# Designing a minibinder for the C-terminal domain of Algoriphagus TonB

This site asks a binder to satisfy two kinds of chemistry at once. Exposed β-strand backbone needs hydrogen-bond partners, while the aromatic and aliphatic side chains around it, bordered by lysines, need nonpolar cover. The target is the C-terminal region of TonB from the Gram-negative bacterium Algoriphagus, and the binder has 78 residues. Every structure and outcome described here is computed, and none has been measured.

Target sequence: MTSCSNSGSSGSEEVFLLNQLDKQPEFEGGYEQFILYISEEVKKAPEGTFDGIEDKVFIDFIIDKEGSVSHVSLKNPLPSGAAKELKSILEKCPAWAPGQMNGKPVASFQTLPIKF

Starting binder: QLVLVFFFLGSNSGEALWELVDLAEEVVENPSEESKNKLLKFMEELKKKYSPSEVRIFEKNVIYVFKVYKKEREKRKQ

Initially, the binder's N-terminal loop runs along a target strand, with Leu4 and Phe6 making backbone hydrogen bonds to Lys115 and Pro113. From the binder's first helix, Trp18 lies against the target's Lys56, Phe58, Pro113 and Lys115, while Asp22 and Glu25 form salt bridges with Lys56 and Lys115, respectively. Mutations always refer to the binder, and each variant is compared with the working design, the best one so far.

1. F7I+D22T ranks far worse. Previously, the binder's Phe7 rested on the target's Tyr31 and Asp22 paired with Lys56. The variant gives up both an aromatic ring and a charge, and no reliable complex is predicted, so their effects cannot be separated.

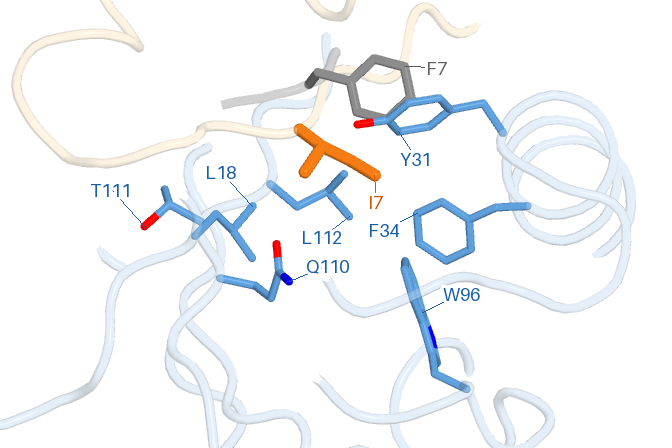
F7I near the target's Tyr31, Phe34 and Leu112, with the old side chain gray, the new one orange and target residues blue. Throughout, dashed lines are the polar contacts of just the one model drawn; the text counts only contacts that most of the models share.

2. L2M+D22E is predicted to impair binding. Glu22 keeps the salt bridge to the target's Lys56, and Met2, like leucine, only grazes Lys115 and Phe116. Small gains and losses elsewhere in the loop offer no clear explanation.

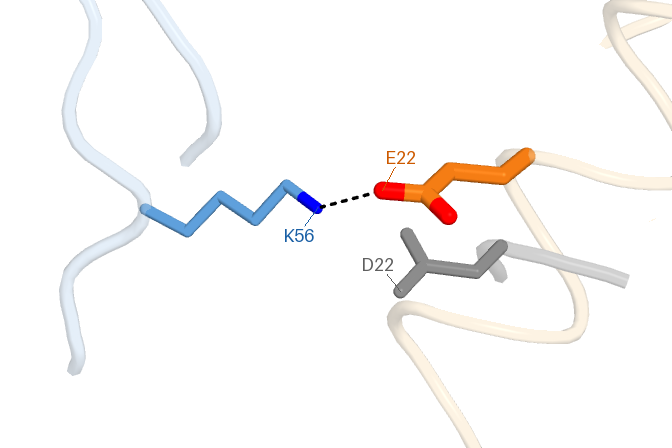
D22E beside the target's Lys56.

3. With F6Y+F7R+K67F, the modelled interaction gets much weaker. Tyr6 preserves the contacts of Phe6, and Arg7 stays on the target's Tyr31 while adding a salt bridge to Glu32. Phe67 loses lysine's marginal contact with Glu32. These contacts do not account for the drop, but they show that an added ion pair guarantees nothing.

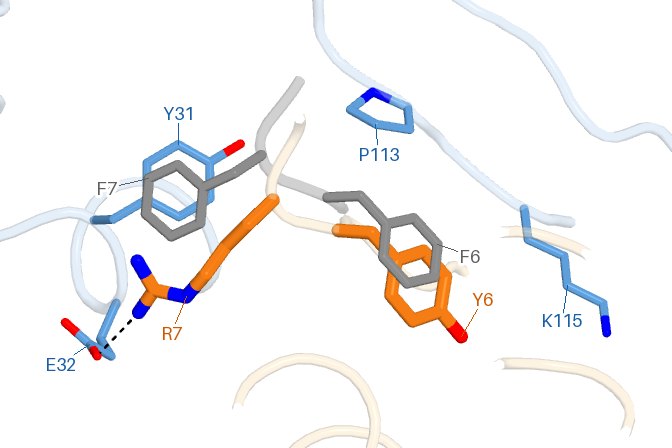
F6Y and F7R with the target's Tyr31, Glu32, Pro113 and Lys115.

4. W18Q+Y69Q ranks much worse, and the binder's placement becomes uncertain. Its Tyr69 only brushed the target's Lys115, whereas Trp18 covered Phe58, Pro113 and the flanking lysines. Replacing that broad indole with a small polar amide is the likelier cause.

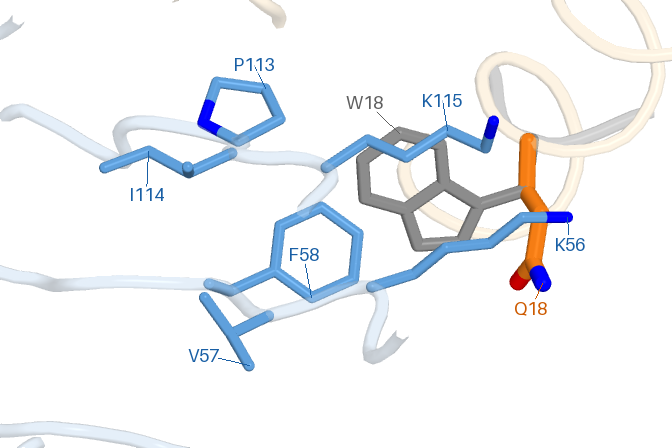
W18Q, overlaid on the earlier design's pose, near the target's Lys56, Phe58, Pro113 and Lys115.

5. F8V+V21Y is predicted to impair binding severely, leaving no dependable pose. The binder's Phe8 only skimmed the target's Leu18 and Thr111, and Val21 had no stable contact. The old contacts therefore say little about whether shrinking one or enlarging the other matters more.

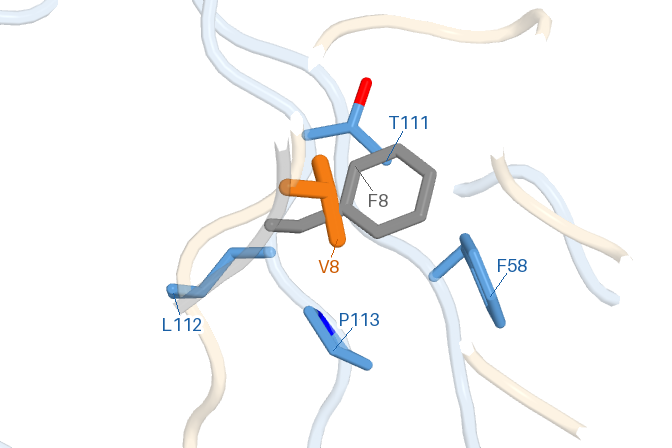
F8V near the target's Phe58, Thr111, Leu112 and Pro113.

6. For L2V+L4Q, the modelled interaction weakens. Val2 remains peripheral. Gln4 keeps the backbone hydrogen bond to the target's Lys115 but loses leucine's packing against it, and Val3 gains contact with the target's Val42. A polar amide may be a poorer neighbor for the lysine's hydrocarbon stem.

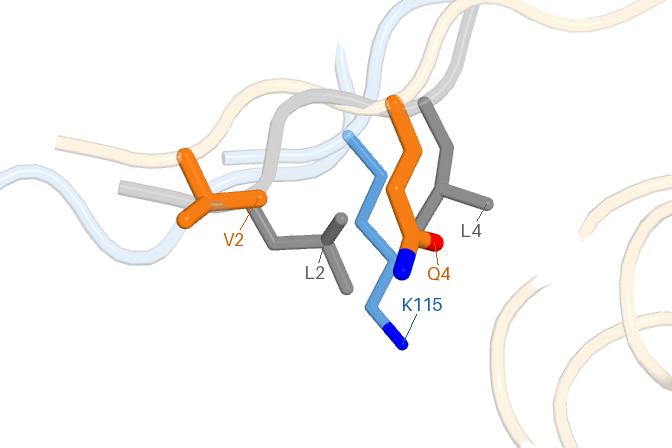
L4Q and L2V with the target's Lys115.

7. G14S+D22N ranks worse. Ser14 packs against the target's Phe58, which glycine scarcely reached, but Asn22 offers Lys56 only a hydrogen bond in place of a salt bridge. The lost charge may outweigh the new contact.

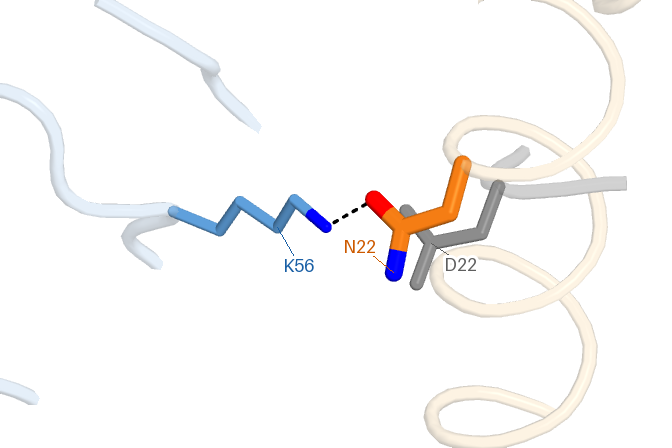
D22N beside the target's Lys56.

8. V3W+L9V+W18Y ranks far worse and yields no trustworthy complex. The binder's Val3 had packed on the target's Phe116, Leu9 had grazed Leu18, and Trp18 had spanned the patch around Phe58 and Pro113. Crowding at position 3 and reduced cover at 18 are both plausible causes.

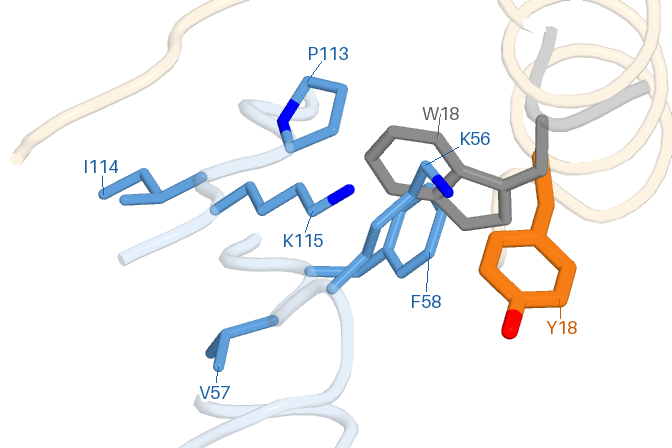
W18Y near the target's Lys56, Phe58, Pro113 and Lys115.

9. F7W+W18V is predicted to impair binding. Trp7 extends from the target's Tyr31 to Glu32 and Ile35, while Val18 keeps Lys56 and Phe58 but no longer reaches Pro113 or Lys115. The binder's Tyr64 also leaves Ile35. New packing by Val5, Val21 and Glu25 apparently fails to compensate.

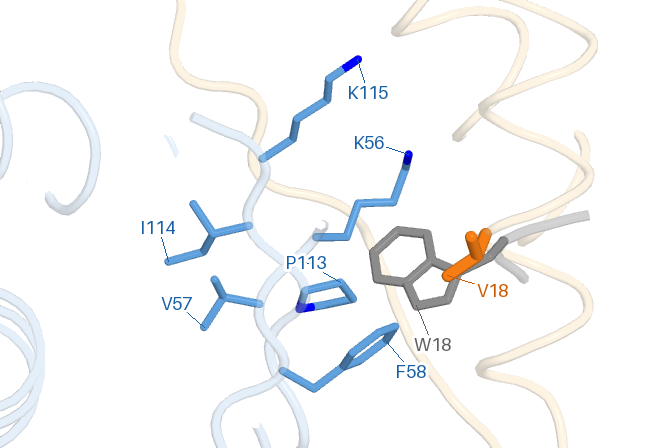
W18V with the target's Lys56, Phe58, Pro113 and Lys115.

10. L4M+F7K ranks better and becomes the working design. Met4 retains the backbone hydrogen bond to the target's Lys115, though not leucine's packing, and Glu25 now packs against that lysine. Lys7 still lies on the target's Tyr31, so an aromatic ring is not required there. The contacts do not clearly explain the gain. The binder's Val5 even loses the target's Phe34, as it did in variants 2, 7 and 9, so that loss alone is a poor guide.

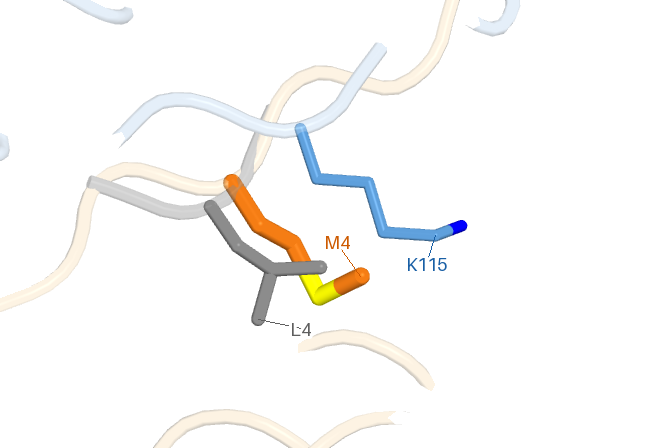
L4M beside the target's Lys115.

11. With L2R+S13Q+G14M, the modelled interaction gets stronger, and all three mutations are carried forward. Met14 reaches across the target's Phe58, Lys75 and Thr111, where glycine offered almost nothing. Gln13 makes no stable contact, and Arg2 sits near the like charge of Lys115.

The loop also rearranges. The binder's Phe8 leaves Phe58 and Thr111 for a largely hydrophobic pocket formed by the target's Tyr31, Phe61, Ile63, Trp96, Gln110 and Leu112, and Leu9 makes a backbone hydrogen bond with Thr111. Methionine may favor this arrangement by occupying the surface that Phe8 vacates, although no variant tests it alone.

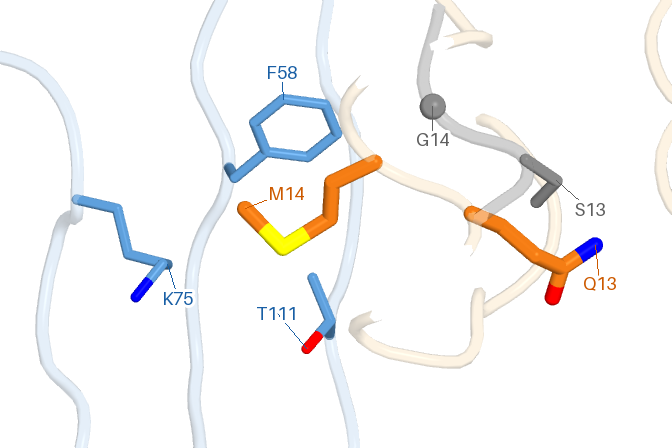
G14M and S13Q with the target's Phe58, Lys75 and Thr111.

12. F8W+L9N+M14H ranks far worse. Trp8 lies outside the pocket, on the target's Phe58, Thr111 and Pro113. Asn9 loses both the backbone bond to Thr111 and the packing on Pro113, and His14 retains only Phe58. The indole may be too large for the pocket, though the other mutations could also displace the loop.

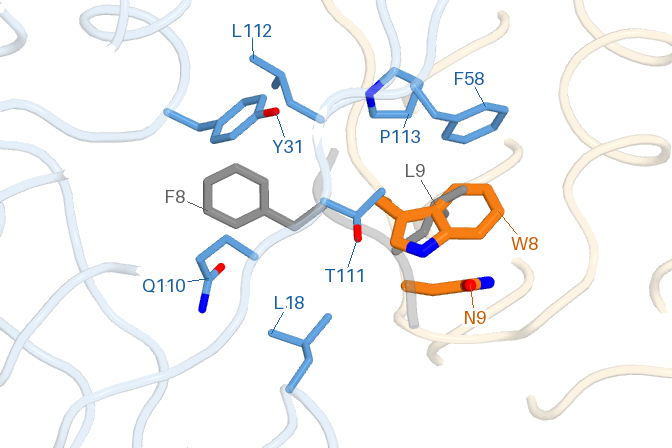
F8W and L9N near the target's Tyr31, Phe58, Thr111 and Pro113.

13. F8Y+E25Y is predicted to impair binding greatly. Tyr8 also sits outside the pocket, on the target's Thr111 and Pro113, and Leu9 loses its backbone bond. Tyr25 packs on Lys115 but cannot form glutamate's salt bridge. The cost of burying a hydroxyl could explain why position 8 moves, and the lost ion pair may add to the penalty.

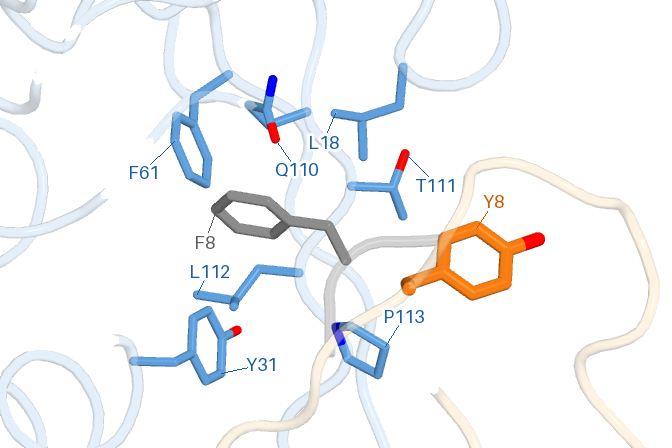
F8Y near the target's Tyr31, Phe61, Thr111 and Pro113.

14. G10T+L17M+N37S is predicted to improve binding and becomes the working design. Thr10 packs against the target's Asn19, where glycine had only brushed Leu18. Met17 keeps leucine's contacts with Phe58 and Pro113, Leu9 gains Phe58, and position 37 stays clear of the target. Closer packing at the strand's edge is a plausible reason, with the credit undivided.

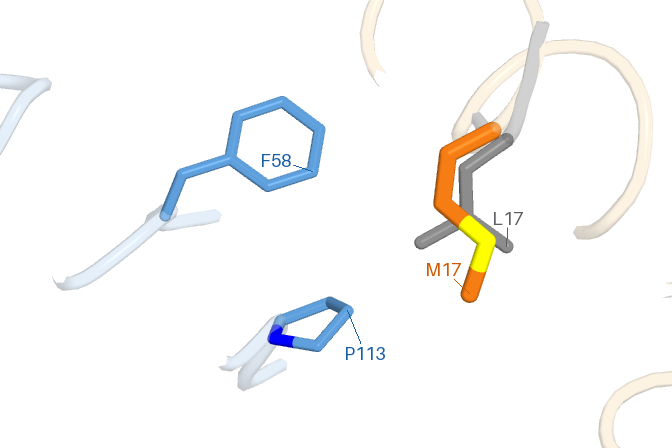
L17M with the target's Phe58 and Pro113.

15. Q1Y+F6E+V21L ranks far worse, with no well-defined pose. The binder's Gln1 had hydrogen-bonded to the backbone of the target's Ile53, Phe6 had packed on Pro113, and Val21 had grazed Lys115. Glutamate could in principle keep the backbone bonds at position 6, but its charge seems ill suited to covering proline.

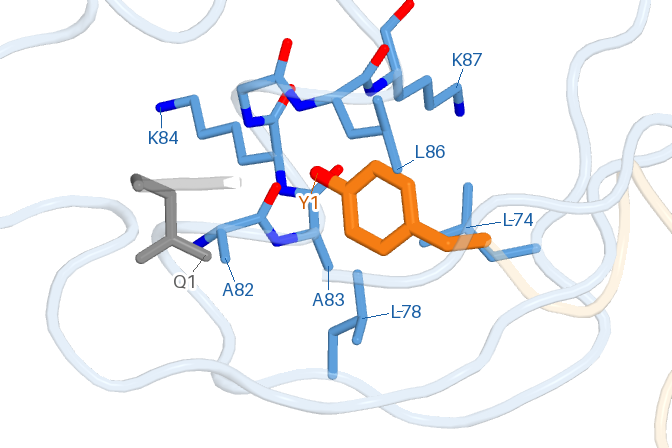
Q1Y, overlaid on the earlier design's pose, with the target's Leu74, Leu78 and Ala82 through Lys87.

16. With V5I+F6W+I57V, the modelled interaction is much weaker and its geometry unreliable. The binder's Val5 had fitted against the target's Phe34, Ile35 and Ile38, next to Phe6 on Pro113, while Ile57 hardly met Leu18. Enlarging adjacent loop residues may leave too little room for strand pairing.

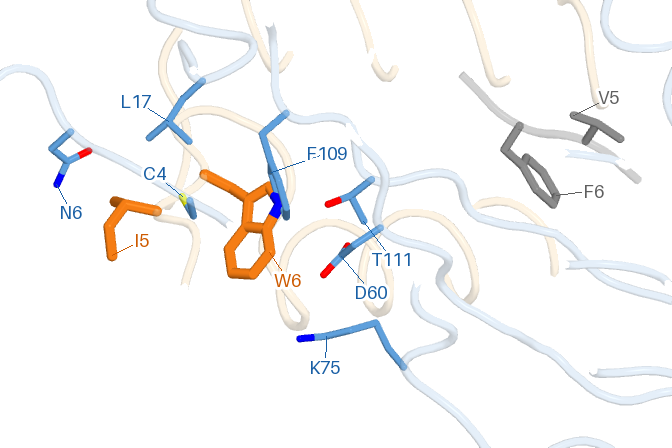
V5I and F6W, overlaid on the earlier design's pose, with target residues including Leu17, Asp60, Lys75, Phe109 and Thr111.

17. F6L+F8M ranks far worse, and the complex cannot be modelled with confidence. The mutations remove the rings that covered the target's Pro113 and filled the pocket by Phe61 and Trp96. Both replacements are nonpolar, which suggests that shape or aromaticity matters at one position or both.

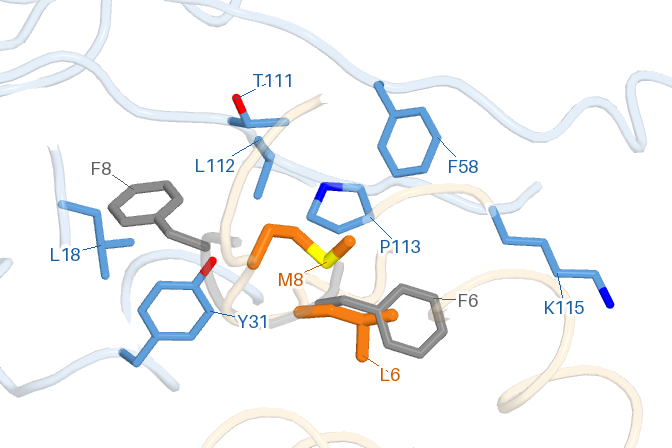
F8M and F6L, overlaid on the earlier design's pose, near the target's Tyr31, Phe58, Leu112 and Pro113.

18. R2L+F8I+T10V is predicted to impair binding sharply. Leu2 stays peripheral and Val10 keeps contact with the target's Asn19. Ile8, however, rests on Thr111 and Pro113 outside the pocket, while Leu9 loses Phe58 and its backbone bond. The shorter, branched side chain probably cannot anchor the loop.

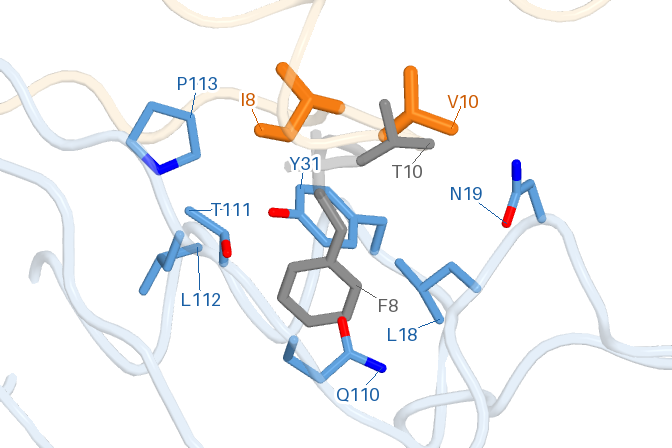
F8I and T10V near the target's Asn19, Tyr31, Thr111 and Pro113.

The best design overall is variant 14, which carries L2R+L4M+F7K+G10T+S13Q+G14M+L17M+N37S. It ranks far better than the starting binder, and its interface is predicted with confidence.

Final binder: QRVMVFKFLTSNQMEAMWELVDLAEEVVENPSEESKSKLLKFMEELKKKYSPSEVRIFEKNVIYVFKVYKKEREKRKQ

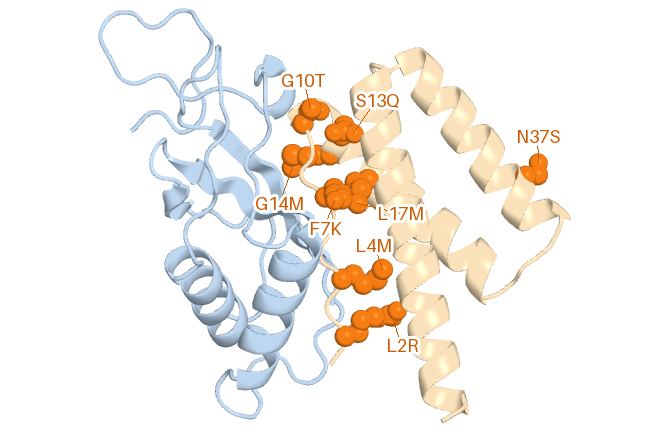
The final complex, with the target pale blue, the binder pale orange and side chains that differ from the start as orange spheres.

The predictions favor a binder loop whose backbone at positions 4, 6 and 9 pairs with the target's Lys115, Pro113 and Thr111. Its preferred side chains are phenylalanine at 8 for the hydrophobic pocket, phenylalanine at 6 over Pro113, and compact valines at 3 and 5 against Phe116 and the helix bearing Phe34. Methionine suits position 4, lysine serves at 7 against Tyr31, and threonine at 10 reaches Asn19.

The target's Phe58 and Pro113 call for broad nonpolar cover, supplied by the binder's Leu9, Met14, Met17 and Trp18. Beside them, Asp22 and Glu25 complement the target's Lys56 and Lys115. The predictions argue against replacing Phe6, Phe8 or Trp18, even with similar residues, and against neutralizing either acid. Since every variant combines mutations, these preferences are inferences from recurring patterns.